This site on an antitoxin from Cupriavidus poses a problem of mixed chemistry. A helical stretch and its neighboring strands present aliphatic and aromatic side chains, edged by lysines and exposed backbone. A binder has to cover the nonpolar surface while accommodating the charged and polar groups beside it.

Target sequence: MRIIDIKDAKKHLSRLVEEAANGDPFIIAKAGVPLVKVVAFTASAQPAKRRLGFMIPPTATPGPDKSAE

Starting design, an 83-residue minibinder: SEEEEIRRLIRELEREIERLERAAARQRSSRARRESNNAIRELKRILRRAKRAFNSGSMSKTRIINITQILIQFAIIMIPDLQ

Backbone model:
């Protein structure tokens, strides 16, 4: 993931906003210290993590919280 | 609704921009103030484009949400940077 100094982020704001909105996140740093990760609000449609049944097939979604059900 | 969320995010961004403007005005260096004001101007330009796209329907609501939230993130981190 790209790390961009806050001074550069200010100068290239329009471009960086477009890139992040297209799903290309970056980290803003100041003096080499990471401050924040800039990501788009979750991609428009990403049901896959729950529907995949990959690592968490029961989606032990509830895990321990909903065992009573 | 996405429309209500967009309006909420725009209001939030406008509030953060006002905070940025106040923080920039407190900077003692004229160079720093100029740089901050330029960045704020760019935030406002992008916000105006997003508002226009929202009103005209020329951009998906999801993309408008993403752009607006990204601008909010920029605004929030810029405030401490203005020292």
């Amino acid at each position: 993931m790209r790390i961009i100094d806050i001074k550069d982020a200010k100068k290239h704001l329009s471009r960086l906003v477009e890139e992040a909105a297209n799903g290309d996140p970056f980290i803003i740093a100041k003096a080499g210290v990471p401050l924040v990760k800039v990501v788009a609000f979750t991609a428009s449609a990403q049901p896959a993590k729950r529907r995949l049944g990959f690592m968490i097939p029961p989606t032990a979604t509830p895990g321990p919280d909903k065992s009573a059900e | 609704s996405e429309e209500e969320e967009i309006r909420r995010l725009i209001r939030e961004l406008e509030r953060e921009i006002e905070r940025l403007e106040r923080a920039a005005a407190r900077q003692r260096s004229s160079r720093a103030r100029r740089e901050s004001n330029n960045a704020i101007r760019e935030l406002k330009r992008i916000l105006r484009r997003a508002k226009r796209a929202f009103n005209s329907g020329s951009m998906s609501k999801t993309r408008i949400i993403n752009i607006t939230q990204i601008l909010i993130q920029f605004a929030i981190i810029m405030i401490p940077d203005l020292q």

Every structure and effect described here comes from computational prediction, with no binding measured. All substitutions are in the binder, whose second and third helices face the target.

## Round 1: Q69L, L71Q, Q83H

Introducing Q69L, L71Q and Q83H lowers predicted affinity. In the starting design, Gln69 rests against target Phe41, Leu71 meets target Val17, and Gln83 has no steady partner. The variant cannot be placed reliably. A polar amide may suit Val17 poorly, but the three effects cannot be separated.

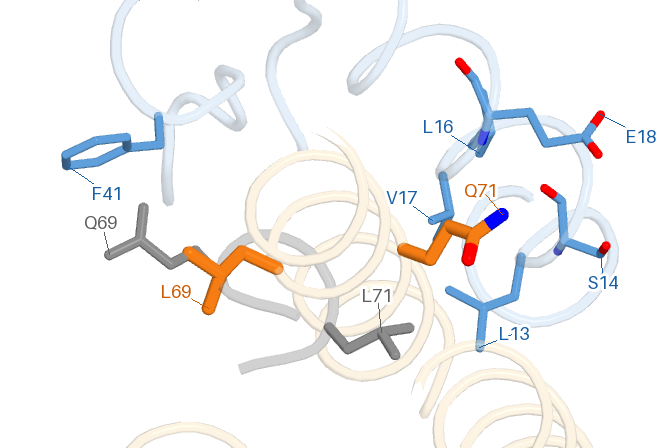
L71Q and Q69L overlaid on the earlier pose near target Val17 and Phe41, with old side chains gray, new ones orange and target residues blue. Here and below, any dashes link polar atoms that lie close in one sampled model; only those that persist from model to model count as bonds in the text.

## Round 2: I46F, N66F

With I46F and N66F in place, the target is predicted to be engaged worse than by the running best. Ile46 lies against target Leu13, Ser14 and Val17, while Asn66 hydrogen-bonds to the backbone of target Phe41. Phenylalanine adds bulk at both positions and has no side-chain group for that bond. Either might explain why no convincing complex emerges.

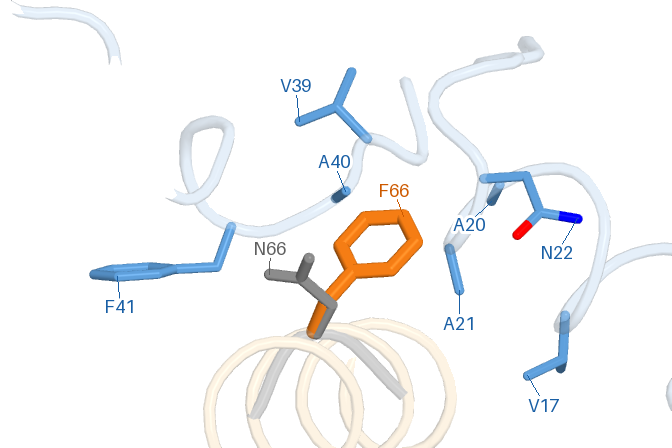
N66F overlaid on the earlier pose near target Ala40 and Phe41.

## Round 3: L43V, I65K, L71P

Here is what L43V, I65K and L71P do in the model: they lower affinity sharply. The original side chains cover target Leu13, Phe41 and Val17, respectively, and the variant has no dependable pose. Proline inside helix 3 is a natural suspect because it interrupts backbone hydrogen bonding, although it is not tested alone.

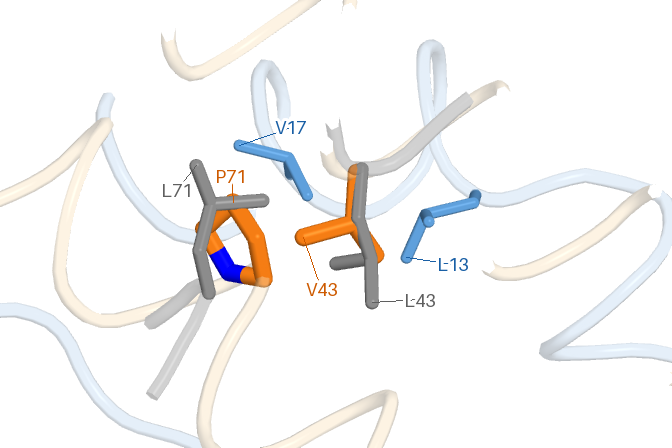
L71P and L43V overlaid on the earlier pose near target Leu13 and Val17.

## Round 4: Q69S

If the binder undergoes Q69S, its complex is expected to form about as readily. Serine only grazes target Phe41, where glutamine lay against the ring, so that contact appears dispensable. The starting design remains the running best.

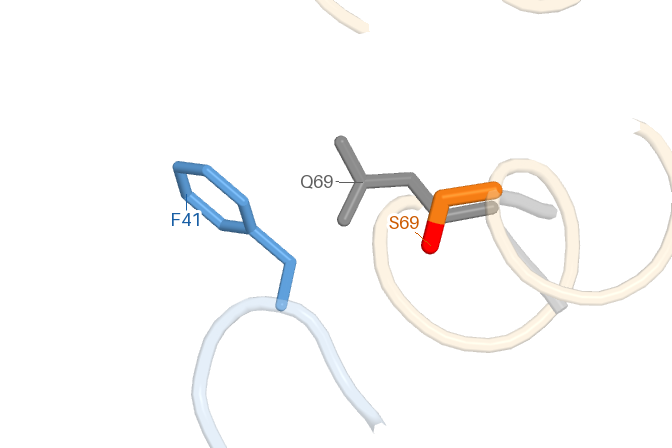
Q69S beside target Phe41.

## Round 5: E35L, I77V

Introducing E35L and I77V raises predicted affinity, and both are kept. Glu35 had no steady contact, whereas leucine nestles against target Lys7, Lys10 and Lys11, plausibly using the hydrocarbon stems of these charged residues. Val77 retains target Ile6 and Val36 and exchanges Ile28 for the target's own Leu35. Either substitution could contribute.

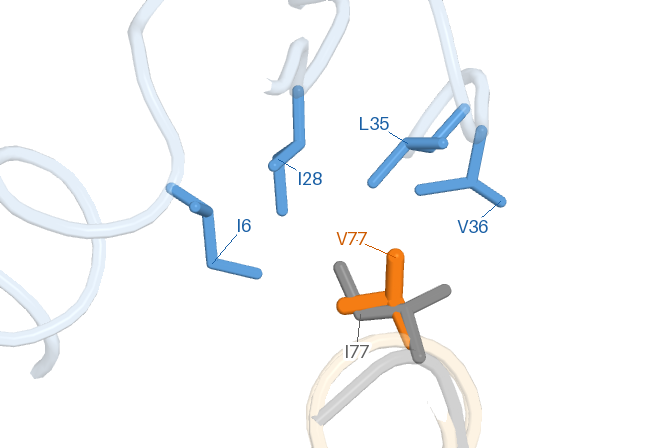
I77V among target Ile6, Ile28, Leu35 and Val36.

## Round 6: S56R, Q69S, M78F

With S56R, Q69S and M78F in place, modelled engagement is better than for the running best, and all three carry forward. Met78 reached only target Lys10, but phenylalanine also covers Ile6, Ala9 and Leu13. Position 56 stays off the interface and Ser69 again skims target Phe41, making the new ring the likeliest contributor.

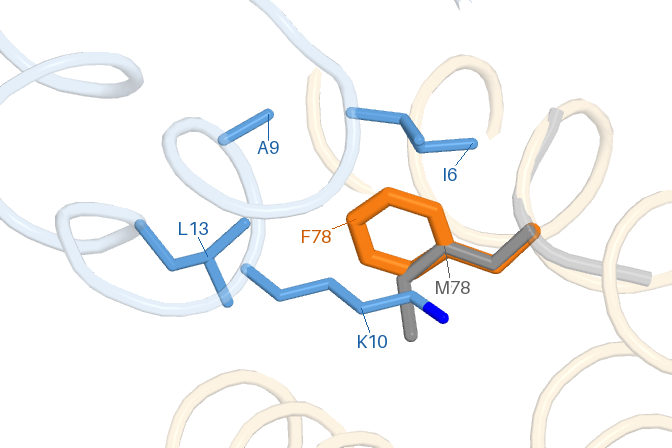
M78F among target Ile6, Ala9, Lys10 and Leu13.

## Round 7: F78M

Reversing one substitution, F78M, lowers computed affinity. Methionine falls back to target Lys10 alone, giving up Ile6, Ala9 and Leu13. This isolates position 78 and suggests that a broad ring fills this nonpolar patch better than a slender, flexible chain. Phe78 stays.

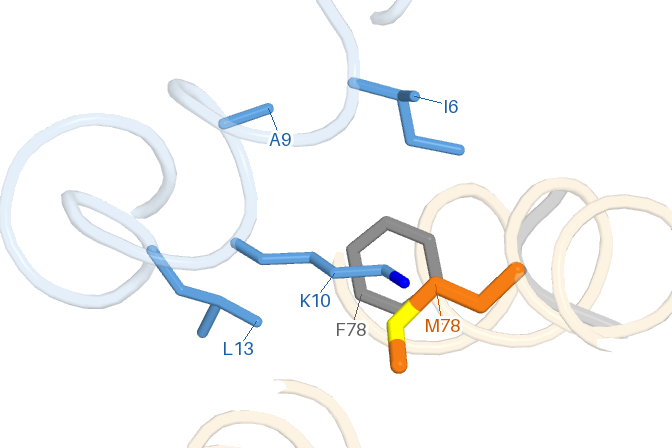
F78M beside target Ile6, Ala9, Lys10 and Leu13.

## Round 8: R63W, N66Q

If the binder undergoes R63W and N66Q, its complex is predicted to form far less readily. In the running best, Arg63 hydrogen-bonds to target Asn22, and Asn66 to target Thr42 and the Phe41 backbone. The variant's position is unresolved. Tryptophan's bulk or glutamine's extra methylene could upset this polar geometry.

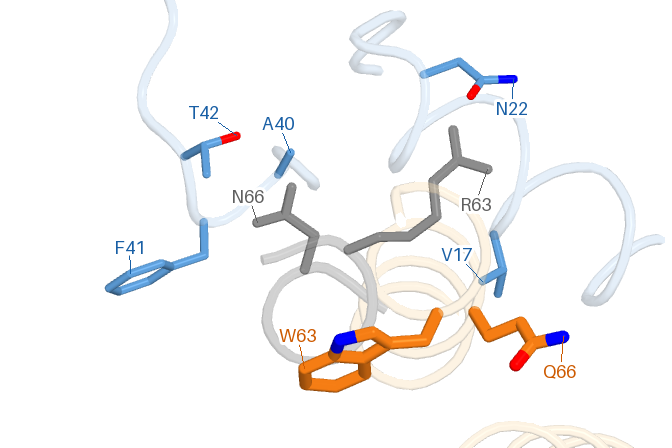
N66Q and R63W overlaid on the earlier pose near target Asn22, Phe41 and Thr42.

## Round 9: L43M

Introducing L43M raises predicted affinity, giving a new running best. Both side chains contact target Leu13, while binder Glu42 loses its contact with Leu13 and binder Leu71 with Val17. Methionine's flexibility may permit a better fit, but the contacts do not explain the gain.

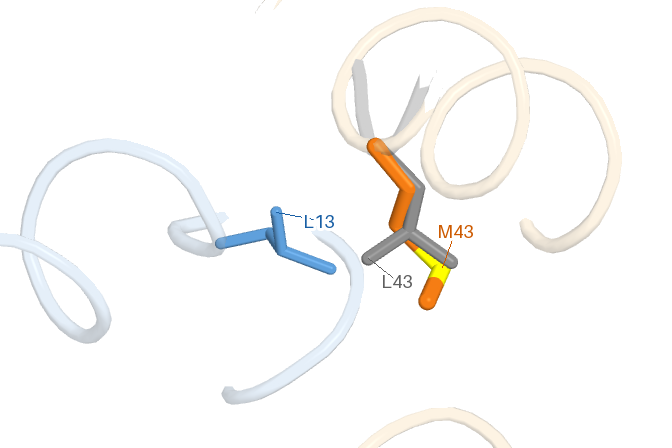
L43M beside target Leu13, with the old binder overlaid on the new pose.

## Round 10: E4R, I70V, I76R

With E4R, I70V and I76R in place, the target is predicted to be engaged better, and all three are retained. Neither arginine finds a steady partner. Val70 keeps target Val17, Ala20 and Val38 but releases Ala21 and Ala40. Binder Asn66 now hydrogen-bonds to the Ala21 backbone, and Leu71 regains Val17. The smaller valine may let helix 3 settle, though its share is not isolated.

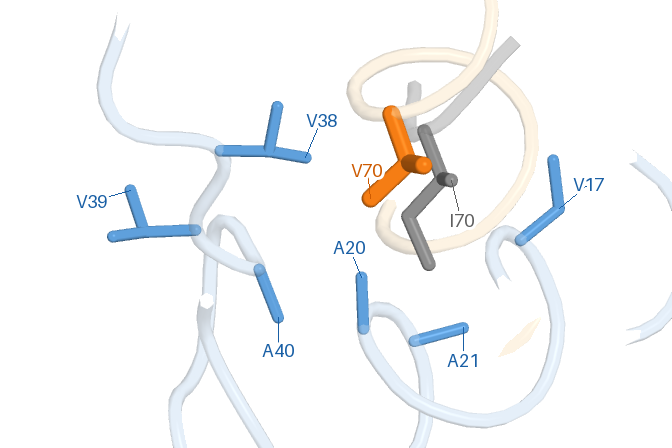
I70V among target Val17, Ala20, Ala21, Val38 and Ala40.

## Round 11: E2L, A39V, F78V

Together, E2L, A39V and F78V cause a large drop in predicted affinity. Position 2 remains away from the target, and Val39 meets target Lys10 as alanine did. Val78 only brushes Ile6 and Lys10 in the patch that phenylalanine covered, and binder Leu35 loses target Lys7 and Lys11. Shrinking position 78 probably contributes, in line with round 7.

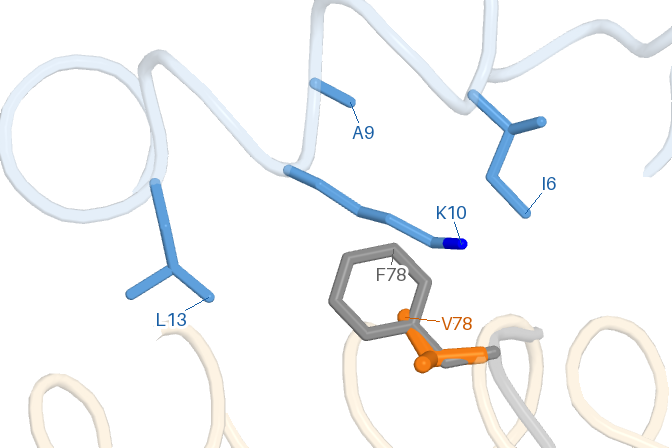
F78V beside target Ile6, Ala9, Lys10 and Leu13.

## Round 12: L35A, L82F

If the binder undergoes L35A and L82F, its complex is expected to form less readily. Alanine loses leucine's hold on target Lys7, Lys10 and Lys11. Phe82 makes fuller contact with Lys10 than Leu82 did, but binder Ser36 loses its hydrogen bond to that lysine. The uncovered lysine stems are a plausible cause.

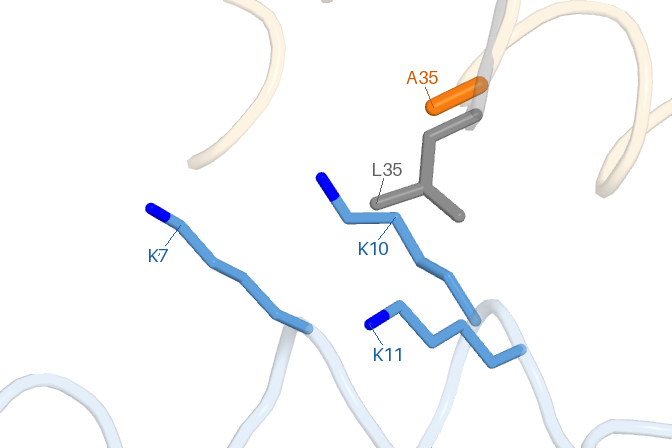
L35A facing target Lys7, Lys10 and Lys11.

## Round 13: L35I, L71I, F74H

Introducing L35I, L71I and F74H greatly lowers predicted affinity. The leucines had met the target's lysines and Val17, while Phe74 sat among target Leu13, Leu16, Val17, Phe26, Ile28 and Val38. The variant yields no trustworthy arrangement. Burying polar histidine there could be costly, as could placing two beta-branched residues in the helices.

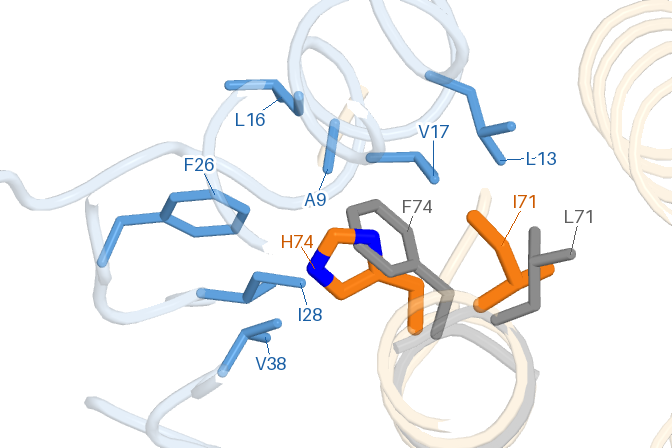
F74H and L71I overlaid on the earlier pose near target Leu13, Val17, Phe26 and Ile28.

## Round 14: L35E, V70I, F78M

With L35E, V70I and F78M restoring three starting residues, modelled engagement is far worse than for the running best. Glu35 hardly reaches target Lys7 despite their opposite charges, and Met78 retreats to Lys10. Ile70 regains target Ala21 and Ala40, while binder Asn66 loses its bond to the Ala21 backbone. Only F78M is known to hurt the prediction alone.

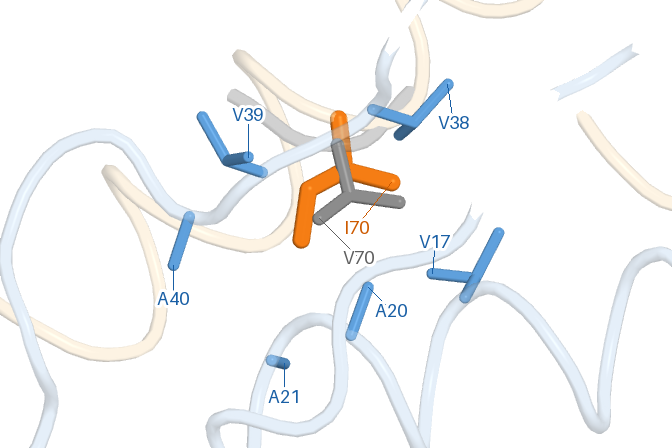
V70I among target Val17, Ala20, Ala21, Val38 and Ala40.

## Round 15: V77W

The single substitution V77W lowers computed affinity steeply. Tryptophan keeps target Leu35 and Val36 but trades Ile28 for Ile6. On helix 2, binder Ser36 and Glu42 lose hydrogen bonds to target Lys10 and Ser14. Since isoleucine and valine both fit, the indole is probably too large and shifts the binder.

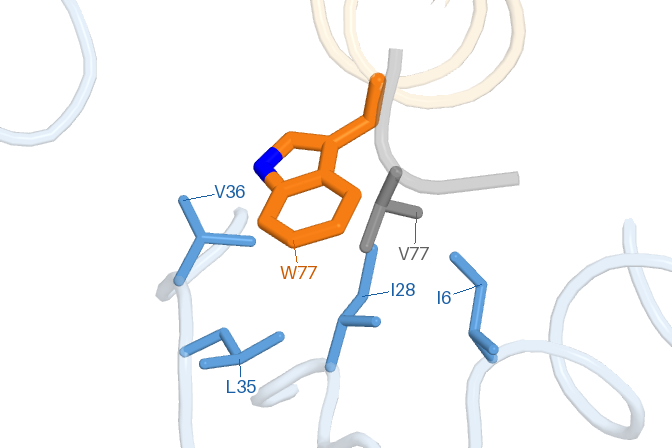
V77W among target Ile6, Ile28, Leu35 and Val36.

## Round 16: F74M

If the binder undergoes F74M, its complex is predicted to form about as readily. Methionine keeps target Leu13, Phe26, Ile28 and Val38 while releasing Leu16 and Val17. This pocket seems to accept a sizeable nonpolar chain without requiring a ring. The running best keeps Phe74.

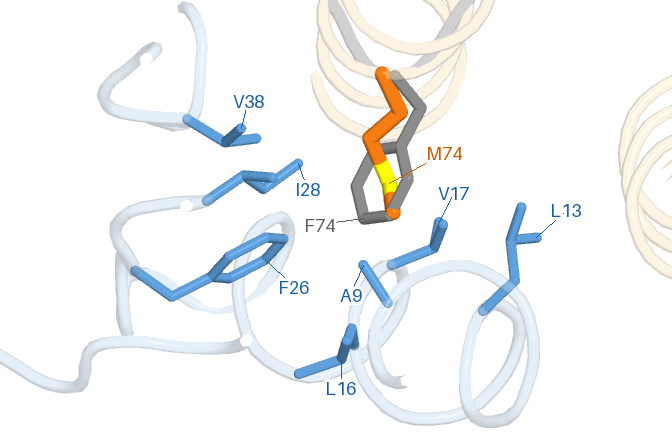
F74M among target Leu13, Leu16, Val17, Phe26, Ile28 and Val38.

## What this target wants

The best design overall comes from round 10 and is predicted to bind far better than the start, with a confidently modelled interface. It carries E4R, E35L, L43M, S56R, Q69S, I70V, I76R, I77V and M78F.

Final sequence: SEEREIRRLIRELEREIERLERAAARQRSSRARRLSNNAIREMKRILRRAKRAFNRGSMSKTRIINITSVLIQFARVFIPDLQ

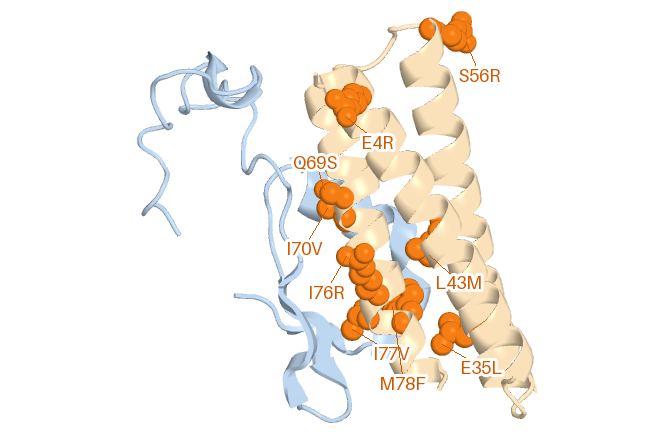
The final complex, with the target pale blue, the binder pale orange and side chains that differ from the start as orange spheres.

The predictions favor a nonpolar face on helix 3, sized position by position. Binder position 78 prefers phenylalanine over target Ile6, Ala9, Lys10 and Leu13. Position 74 takes phenylalanine or methionine against target Phe26 and Ile28, while 70 and 77 suit compact aliphatic residues. On helix 2, the models favor methionine at 43 against target Leu13 and, less directly, leucine at 35 along the lysine stems.

Polar contacts border this core and look worth preserving: binder Asn66 to target backbone, Arg63 to target Glu18 and Asn22, and Asp81 to target Lys10 and Lys30. Position 69 tolerates a small serine.

The clearest things to avoid are tryptophan at 77 and a return to methionine at 78. Valine at 78, alanine or glutamate at 35, histidine at 74, and replacements of Ile46, Arg63, Asn66 or Leu71 also warrant caution, although each fares poorly only in combination with other substitutions.